The target is the SprT-like domain-containing protein from Capnocytophaga canimorsus.

Target sequence: MKDTFFIRLLNDVLKRDKLEKHLKKVIAYTFEQMEKYEVDYTLFFTKSRRYKGCCFGATKKIALVLTYGRSNFYYNLADVKNTILHEIAHAVVGVRYGHRKEWQDKAREMGVTWTKKYRR

Starting binder, the first reference: VSDPNSPRGRRKRLLREYVERYGPAEAYEAMNDEMAPEMSEEEKQELFDEVMMEILLGDLLAGV

Backbone model:
């Protein structure tokens, strides 16, 4: 009983600490890159299994989907950084271009990994 | 808020379907080419932002 409660409490603390450290790194990287590429967008976090991020051109926001769970380990720090640059590229060239040449050229310049043959 | 049967309401539903089927960037491309070529860039950005925010809020409230 007592040991089970302590183990559960410790796990809750460790999950919060790990998330906090992750968010600090993501926020610092995002502001560094926004300054570098001269965009002034608001970063916010949400949950979704469908999209990694989104650039909101009208309200100048970038959503980042942070998956912090067992089934979504695909969102490691390297993947999150790549996603942020992907969305910043939309902010720089304009959301209207989607993934057309204008975005692709900027994304490549920024070092964004992207598969141009997206389907499904 | 908006009338779902208005022209804007119909475009919003179609855009949502495109986003869910093809993804956000490809849906914006379709909006430019097919769904609403006559809309101003500001109107398109506002519609896109509205649809994407609703999708993300729906995911959040569903507890994904």
């Amino acid at each position: 009983m007592k040991d089970t409660f302590f183990i559960r409490l410790l796990n809750d603390v460790l999950k919060r600490d790990k998330l906090e450290k992750h968010l600090k790194k993501v926020i610092a990287y995002t502001f560094e890159q926004m300054e570098k590429y001269e965009v002034d967008y608001t970063l916010f976090f949400t949950k979704s299994r469908r999209y990694k991020g989104c650039c909101f051109g009208a309200t100048k926001k970038i959503a980042l989907v942070l998956t912090y769970g067992r089934s979504n380990f695909y969102y490691n720090l390297a993947d999150v950084k790549n996603t942020i640059l992907h969305e910043i590229a939309h902010a720089v060239v304009g959301v209207r271009y989607g993934h057309r040449k204008e975005w692709q050229d900027k994304a490549r310049e920024m070092g964004v990994t992207w598969t141009k043959k997206y389907r499904r | 808020v908006s009338d779902p049967n208005s022209p804007r309401g119909r475009r919003k539903r179609l855009l949502r379907e495109y986003v869910e089927r093809y993804g956000p960037a490809e849906a914006y491309e379709a909006m430019n080419d097919e769904m609403a070529p006559e809309m101003s860039e500001e109107e398109k950005q506002e519609l896109f932002d509205e649809v994407m925010m609703e999708i993300l809020l729906g995911d959040l409230l569903a507890g994904v």

Both the structures and the effects on binding described here are computed estimates, and no experiment has yet tested them.

Step 1 makes three changes to the binder: A25V, Y28L and V64T. A25 and Y28 sit on helix 2, where A25 lies against G98 and H99 of the target and Y28 covers V95 and R96. V64, at the chain's end, only grazes K47, S48 and R49. The result is a large predicted loss, so the reference stays. The model finds no dependable placement for the variant, so no new contacts can be read. One possible reason is that valine is bulkier than alanine in the space beside G98 and H99.

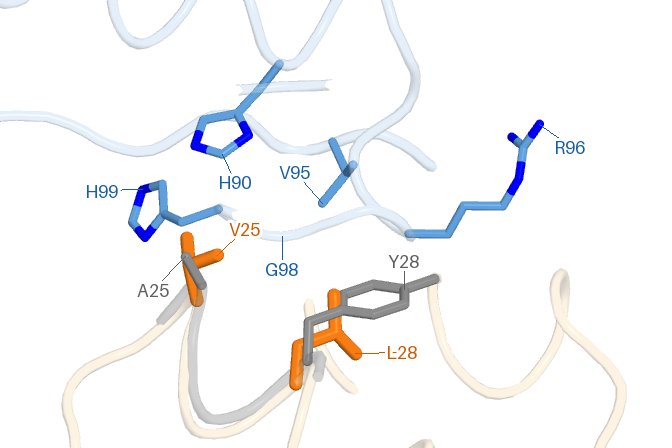
A25V and Y28L near target residues H90, V95, R96, G98 and H99, with old side chains in gray, new ones in orange and the target in blue. Dashes in these pictures mark polar contacts in a single prediction; some don't hold up in repeat predictions, and the text doesn't count them.

Step 2 changes E29D on helix 2 and I55L on helix 3. E29 forms a salt bridge with the target's R100, hydrogen-bonds to the backbone of H99 and touches G98; I55 makes only slight contact with R50 and Y51. By the model, this variant is far less likely to bind, and the reference is kept. Its placement is again unreliable. Aspartate keeps the negative charge but is shorter than glutamate, so it may reach R100 less well.

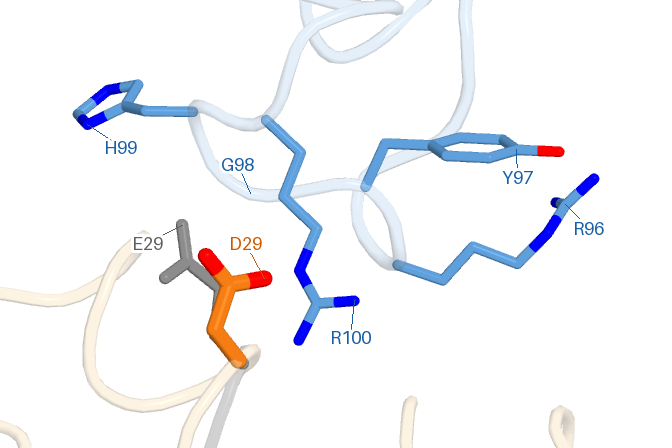
E29D near target residues R96, Y97, G98, H99 and R100.

Step 3 combines E29A, D33T and V64F. In the reference, E29 and D33, both on helix 2, each form a salt bridge with the target's R100, while V64 skims K47, S48 and R49. The set is predicted to be severely damaging and is dropped. No trustworthy pose emerges, but the likely cost is electrostatic: both negative charges facing R100 are gone at once.

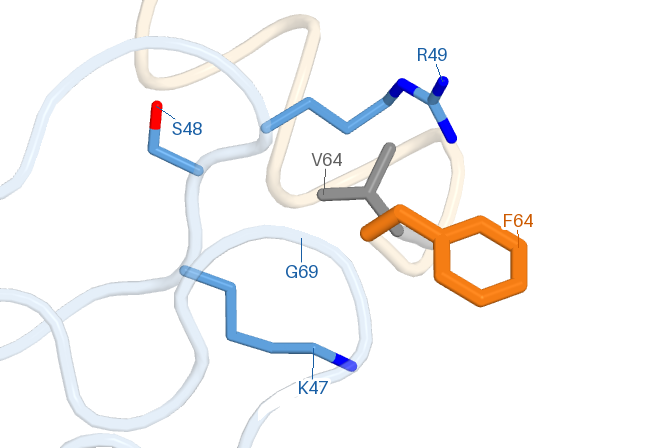
V64F near target residues K47, S48, R49 and G69.

Step 4 tries A25H, Q45E and M53I. A25 lies against G98 and H99; on helix 3, Q45 touches G57 and A58 and hydrogen-bonds to the backbone of A58, and M53 sits against the aromatic rings of F44 and F56. The prediction is another large loss, and the reference is unchanged. The new contacts cannot be read. Histidine, like valine in step 1, is larger than alanine, so crowding at position 25 is a possible factor, though not an isolated one.

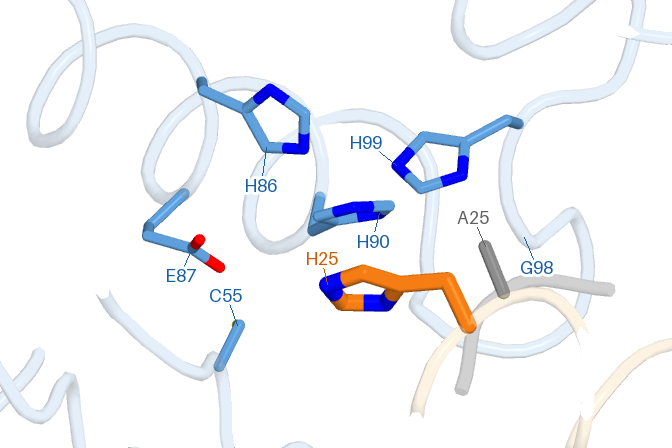
A25H near target residues C55, H86, E87, H90, G98 and H99.

Step 5 makes two helix 3 changes, E46R and F48Y. E46 hardly meets A58, and F48 rests on V95. Together they are predicted to be advantageous, a plain gain, and both are carried into the new reference. Y48 still rests on V95 and R46 still only brushes A58, while the backbone hydrogen bond from V19 to Y51 disappears. The listed contacts do not explain the improvement.

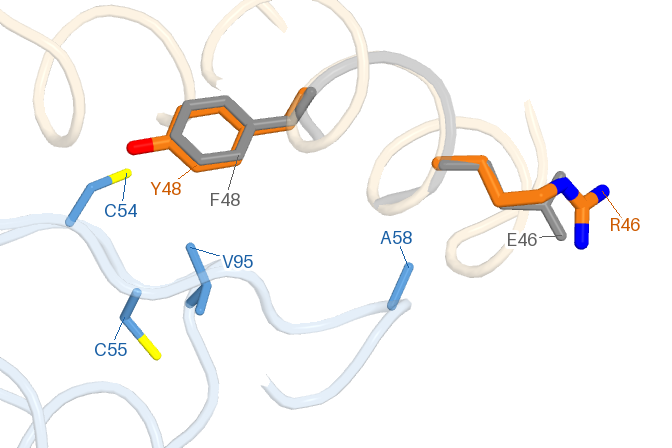
F48Y and E46R near target residues C54, C55, A58 and V95.

Step 6 starts from that design and applies E26D, N32D and Q45E. On helix 2, E26 hydrogen-bonds to H99 and N32 to the backbone of R96; Q45 touches A58. The outcome is a predicted loss, plain but not extreme, and none of the three is kept. D26 holds its bond to H99 and also lies against it, and E45 still meets A58. However, D32 loses the bond to R96's backbone, and neighboring E29 loses its bond to H99's backbone. This net loss of hydrogen bonds is the likeliest reason, without singling out one change.

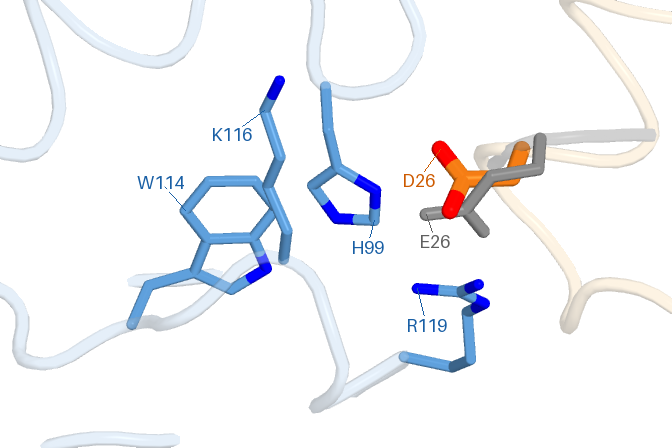
E26D near target residues H99, W114, K116 and R119.

Step 7 introduces E26P, E29A and M53Y. The old side chains are E26, bonded to H99; E29, with its salt bridge to R100 and its bond to H99's backbone; and M53, against F44 and F56. The set is predicted to be tolerated, with binding about level, so the reference stands. P26 touches H99 and R120, A29 keeps only a contact with R100, and Y53 stays on F44 and F56 while adding a hydrogen bond to T59. Perhaps these gains offset the polar contacts lost at 29.

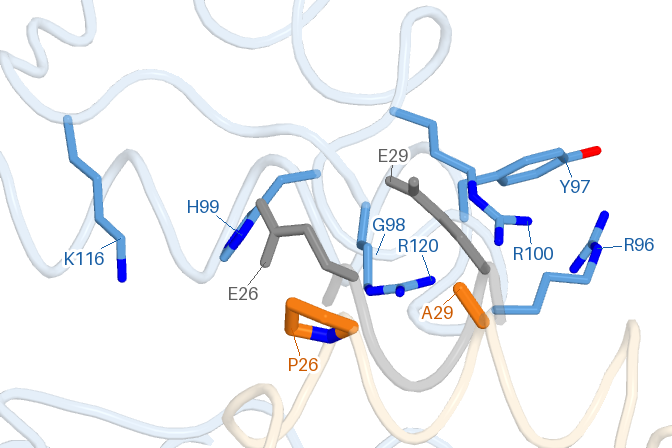
E29A and E26P near target residues R96, Y97, G98, H99, R100, K116 and R120.

Step 8 pairs E29R with E41Q. E29 has the R100 and H99 contacts already described, and E41, on helix 3, lies against R96. The pair brings a large predicted loss and is not adopted. R29 only just meets R100, and Q41 hardly touches R96. E26 loses its bond to H99, N32 its bond to R96's backbone, and D33 its salt bridge with R100. Placing an arginine close to the target's own arginine probably causes repulsion.

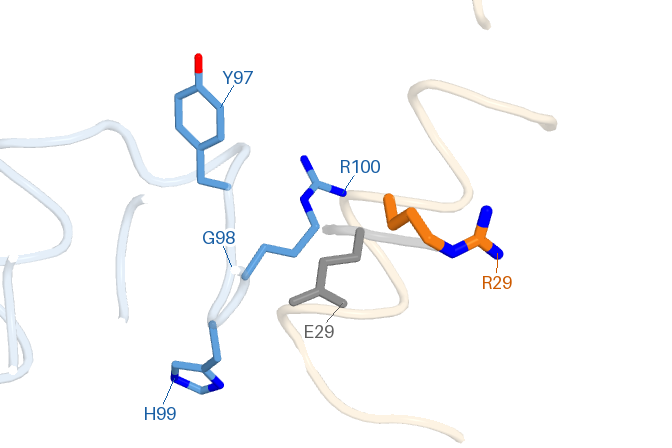
E29R near target residues Y97, G98, H99 and R100.

Step 9 changes three helix 3 residues: D49L, I55E and L60F. D49 hydrogen-bonds to T59 and to the backbone of G57, A58 and T59, and touches F56 and A58. I55 grazes R50 and Y51, and L60 covers K47. This variant is far less likely to bind, by the model, and is set aside. Its pose is uncertain, but leucine cannot form the hydrogen bonds that aspartate makes to this loop, a probable part of the cost.

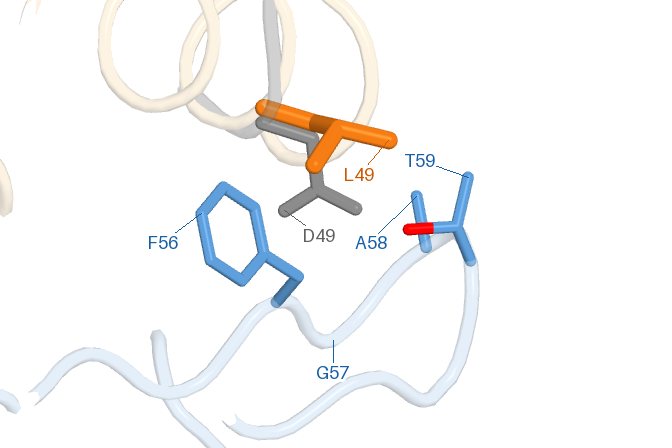
D49L near target residues F56, G57, A58 and T59, with the variant laid onto the reference's pose.

Step 10 returns to E29R and E41Q and adds E26D. The residues replaced are the same E29, E41 and E26, facing R100, R96 and H99 respectively. The trio gives a predicted gain, and all three changes enter the reference. D26 now hydrogen-bonds to both H99's side chain and its backbone, Q41 lies against R96, and R29 sits on R100 despite their like charges. Since step 8 differs only by lacking E26D, that change makes the difference in this setting, probably through its firmer hold on H99.

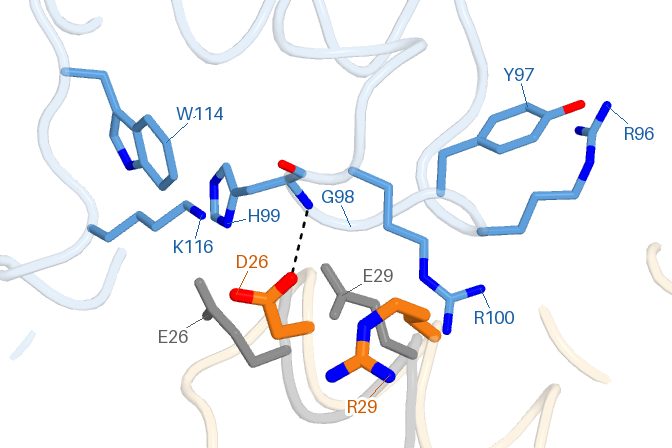
E29R and E26D near target residues R96, Y97, G98, H99, R100, W114 and K116.

Step 11 tests Y28W, Q45T and D59R. Y28 covers V95 and R96, Q45 touches G57, A58 and V95, and D59, late in helix 3, hydrogen-bonds to S48 and forms a salt bridge with R50. The set is predicted to be highly damaging, and the reference holds. No reliable pose is available. Reversing the charge at 59 would put an arginine beside the target's K47 and R50, so repulsion is a reasonable suspect.

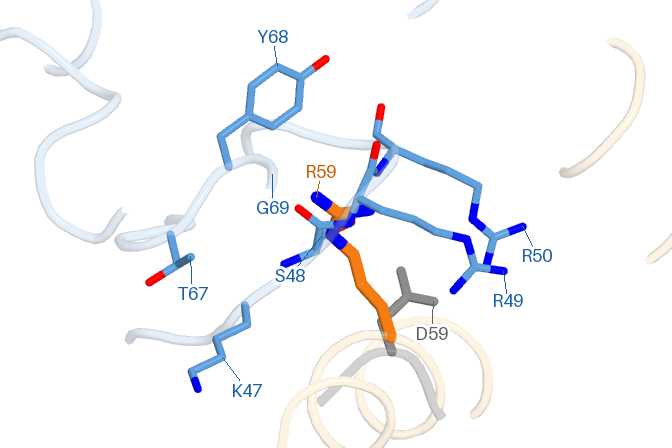
D59R near target residues K47, S48, R49, R50, T67, Y68 and G69, with the variant laid onto the reference's pose.

Step 12 applies Q41E, D49Q and D59Y. Q41 lies against R96, D49 bonds to the G57–T59 loop, and D59 engages S48 and R50. A large predicted loss follows, and nothing is carried forward. The modeled placement cannot be trusted. Two aspartates vanish together; glutamine is polar but uncharged and longer, and tyrosine cannot form the salt bridge with R50.

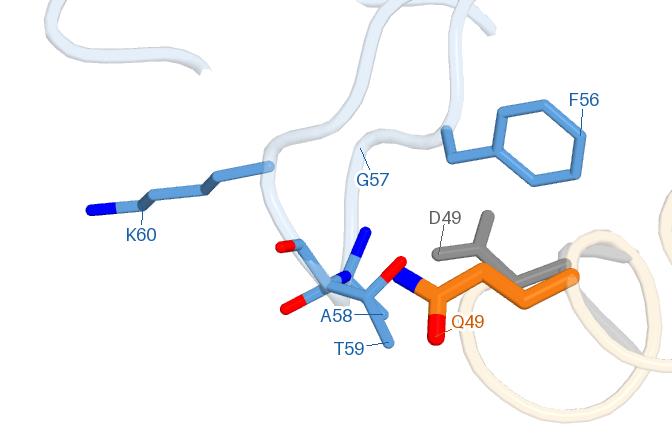
D49Q near target residues F56, G57, A58, T59 and K60, with the variant laid onto the reference's pose.

Step 13 brings D26E, Q41F and M52E. D26 holds H99, Q41 rests on R96, and M52, on helix 3, sits against C54 and F56. By the model, the variant is much less likely to bind, and it is discarded. There is no dependable pose to inspect, but a charged glutamate is poorly suited to the greasy surface that methionine covers.

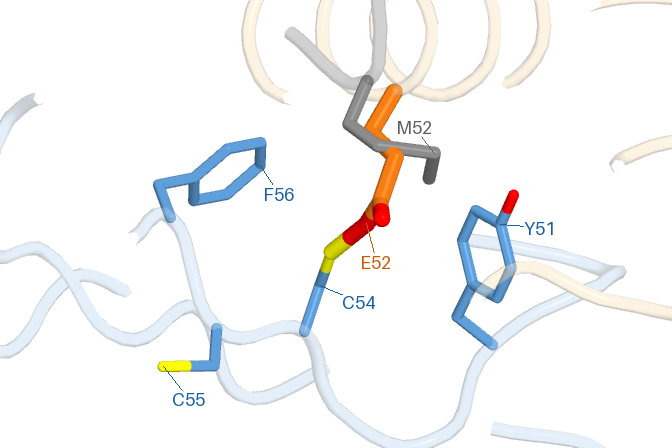
M52E near target residues Y51, C54, C55 and F56.

Step 14 changes Y22D, D26Q and D33W. Y22, on helix 1, scarcely reaches R119; D26 bonds to H99; and D33 forms its salt bridge with R100. The forecast is a heavy loss, so the reference remains. None of the three new side chains keeps a steady contact with the target, and A25 loses H90 as well. Tryptophan has no charge to pair with R100, which probably contributes.

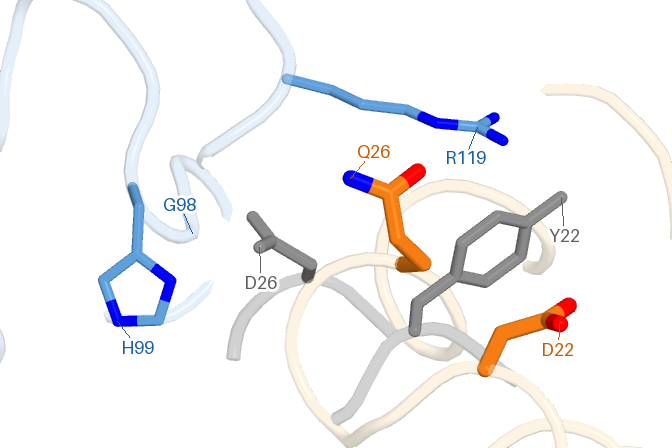
D26Q and Y22D near target residues G98, H99 and R119.

Step 15 combines M53Q, I55F and D59L, all on helix 3. M53 lies against F44 and F56, I55 brushes R50 and Y51, and D59 engages S48 and R50. These changes are predicted to be strongly damaging and are rejected. The pose is unclear. Polar glutamine suits two phenylalanines less well than methionine does, and leucine gives up the charge facing R50; either could matter.

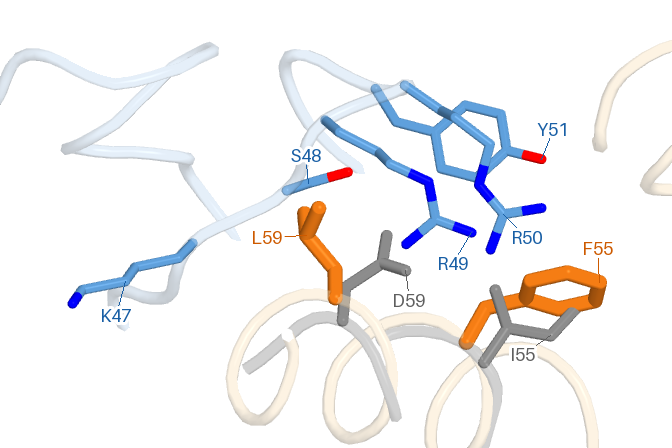
D59L and I55F near target residues K47, S48, R49, R50 and Y51, with the variant laid onto the reference's pose.

Step 16 makes D49T and V64F. D49 has its hydrogen bonds to the G57–T59 loop, and V64 now touches S48 and R49. Again there is a large predicted loss, and the reference is retained. No contacts can be read with confidence. Threonine is polar but shorter and uncharged, so it may not replace aspartate's bonds.

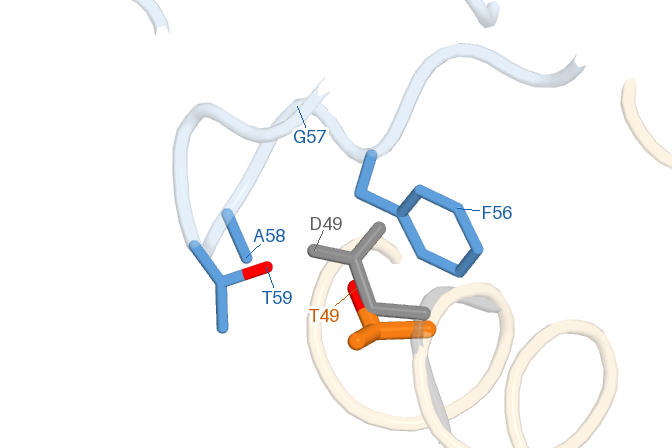
D49T near target residues F56, G57, A58 and T59, with the variant laid onto the reference's pose.

Step 17 tries Y28A, Q45A and V64L. Y28 covers V95 and R96, Q45 touches G57, A58 and V95, and V64 meets S48 and R49. The set is predicted to be advantageous, and all three changes join the reference. A28 keeps V95, A45 keeps A58, and L64 has no steady contact. N32 now rests on R96, and R29 is no longer listed as a like-charge clash with R100. Easing that repulsion may help, but no single change can be credited.

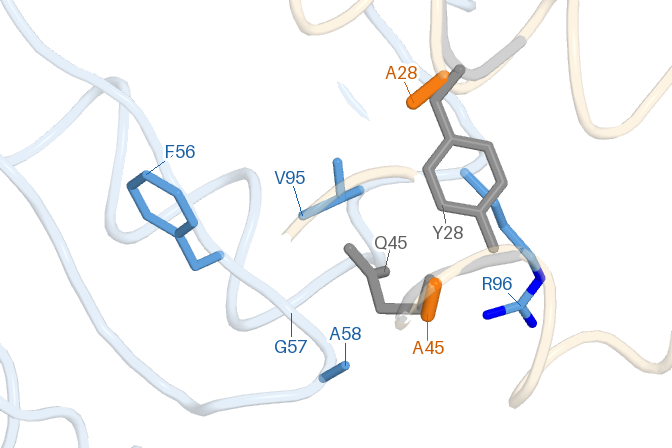
Q45A and Y28A near target residues F56, G57, A58, V95 and R96.

Step 18 changes D26E, R29Q and Q41E. D26 bonds to H99's side chain and backbone, R29 touches Y97 and R100, and Q41 hydrogen-bonds to R96. The result is a predicted loss of plain size, and the reference is kept. E26 retains a bond to H99's side chain and gains a salt bridge with R119, E41 gains one with R96, and Q29 still touches Y97 and R100. The bond to H99's backbone is lost, which may outweigh the new charge pairs.

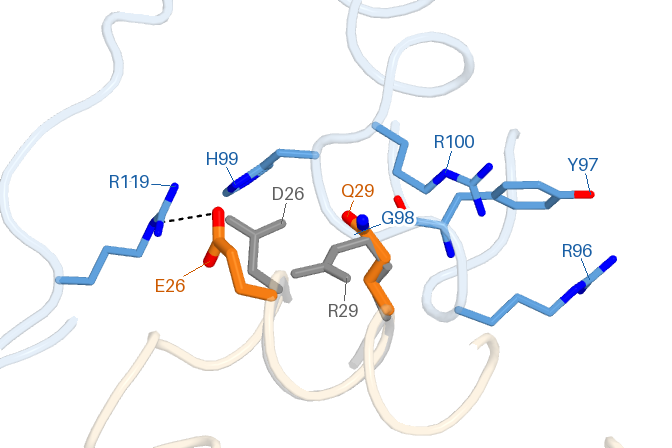
R29Q and D26E near target residues R96, Y97, G98, H99, R100 and R119.

The best design overall is therefore the one from step 17, predicted to bind far better than the start. It carries E26D, Y28A, E29R, E41Q, Q45A, E46R, F48Y and V64L.

Final binder sequence: VSDPNSPRGRRKRLLREYVERYGPADAARAMNDEMAPEMSQEEKARLYDEVMMEILLGDLLAGL

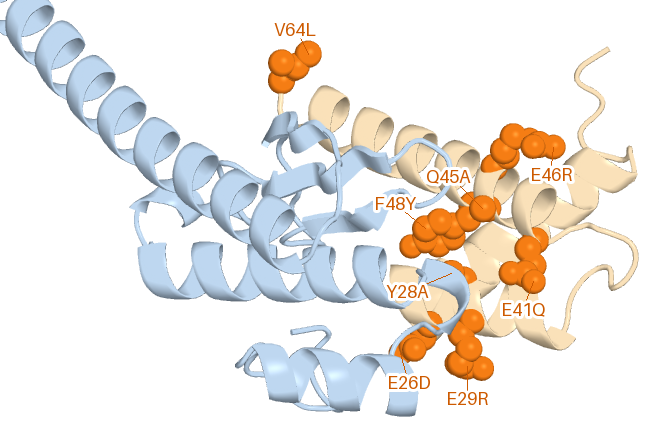
The whole final complex, with the target in pale blue, the binder in pale orange, and the side chains that differ from the start as orange spheres.

Taken together, the predictions favor a binder that meets this target with well-placed acids around a greasy center. Position 49 appears to want aspartate for the G57–T59 loop: leucine, glutamine and threonine all accompany large losses. Aspartate also looks best at 59, facing S48 and R50, and at 33, facing R100. These replacements always came with other changes, so their separate costs are unknown.

Between those acids, positions 52, 53 and 56 cover C54, F44 and F56 and suit greasy side chains. Glutamate at 52 and glutamine at 53 appear only in strongly losing sets, while tyrosine at 53 is tolerated in one combination. At 48, tyrosine serves against V95.

On helix 2, aspartate at 26 is the best-supported choice, because it rescues the E29R and E41Q pair, though it does not help in every combination. Position 25 seems to prefer small alanine, and alanine also works at 28 and 45 in the final setting. Position 29 depends on its neighbors: arginine fails without D26 and succeeds with it. At 41, glutamine is favored over glutamate, whose extra salt bridge with R96 brings no overall gain in the set tested.

The predictions therefore advise against removing the acids at 33, 49 and 59, placing charge against C54 and F56, or adding bulk at 25. They leave 46, 55, 60 and 64 unsettled, since changes there were never tested alone and the contacts are mostly slight.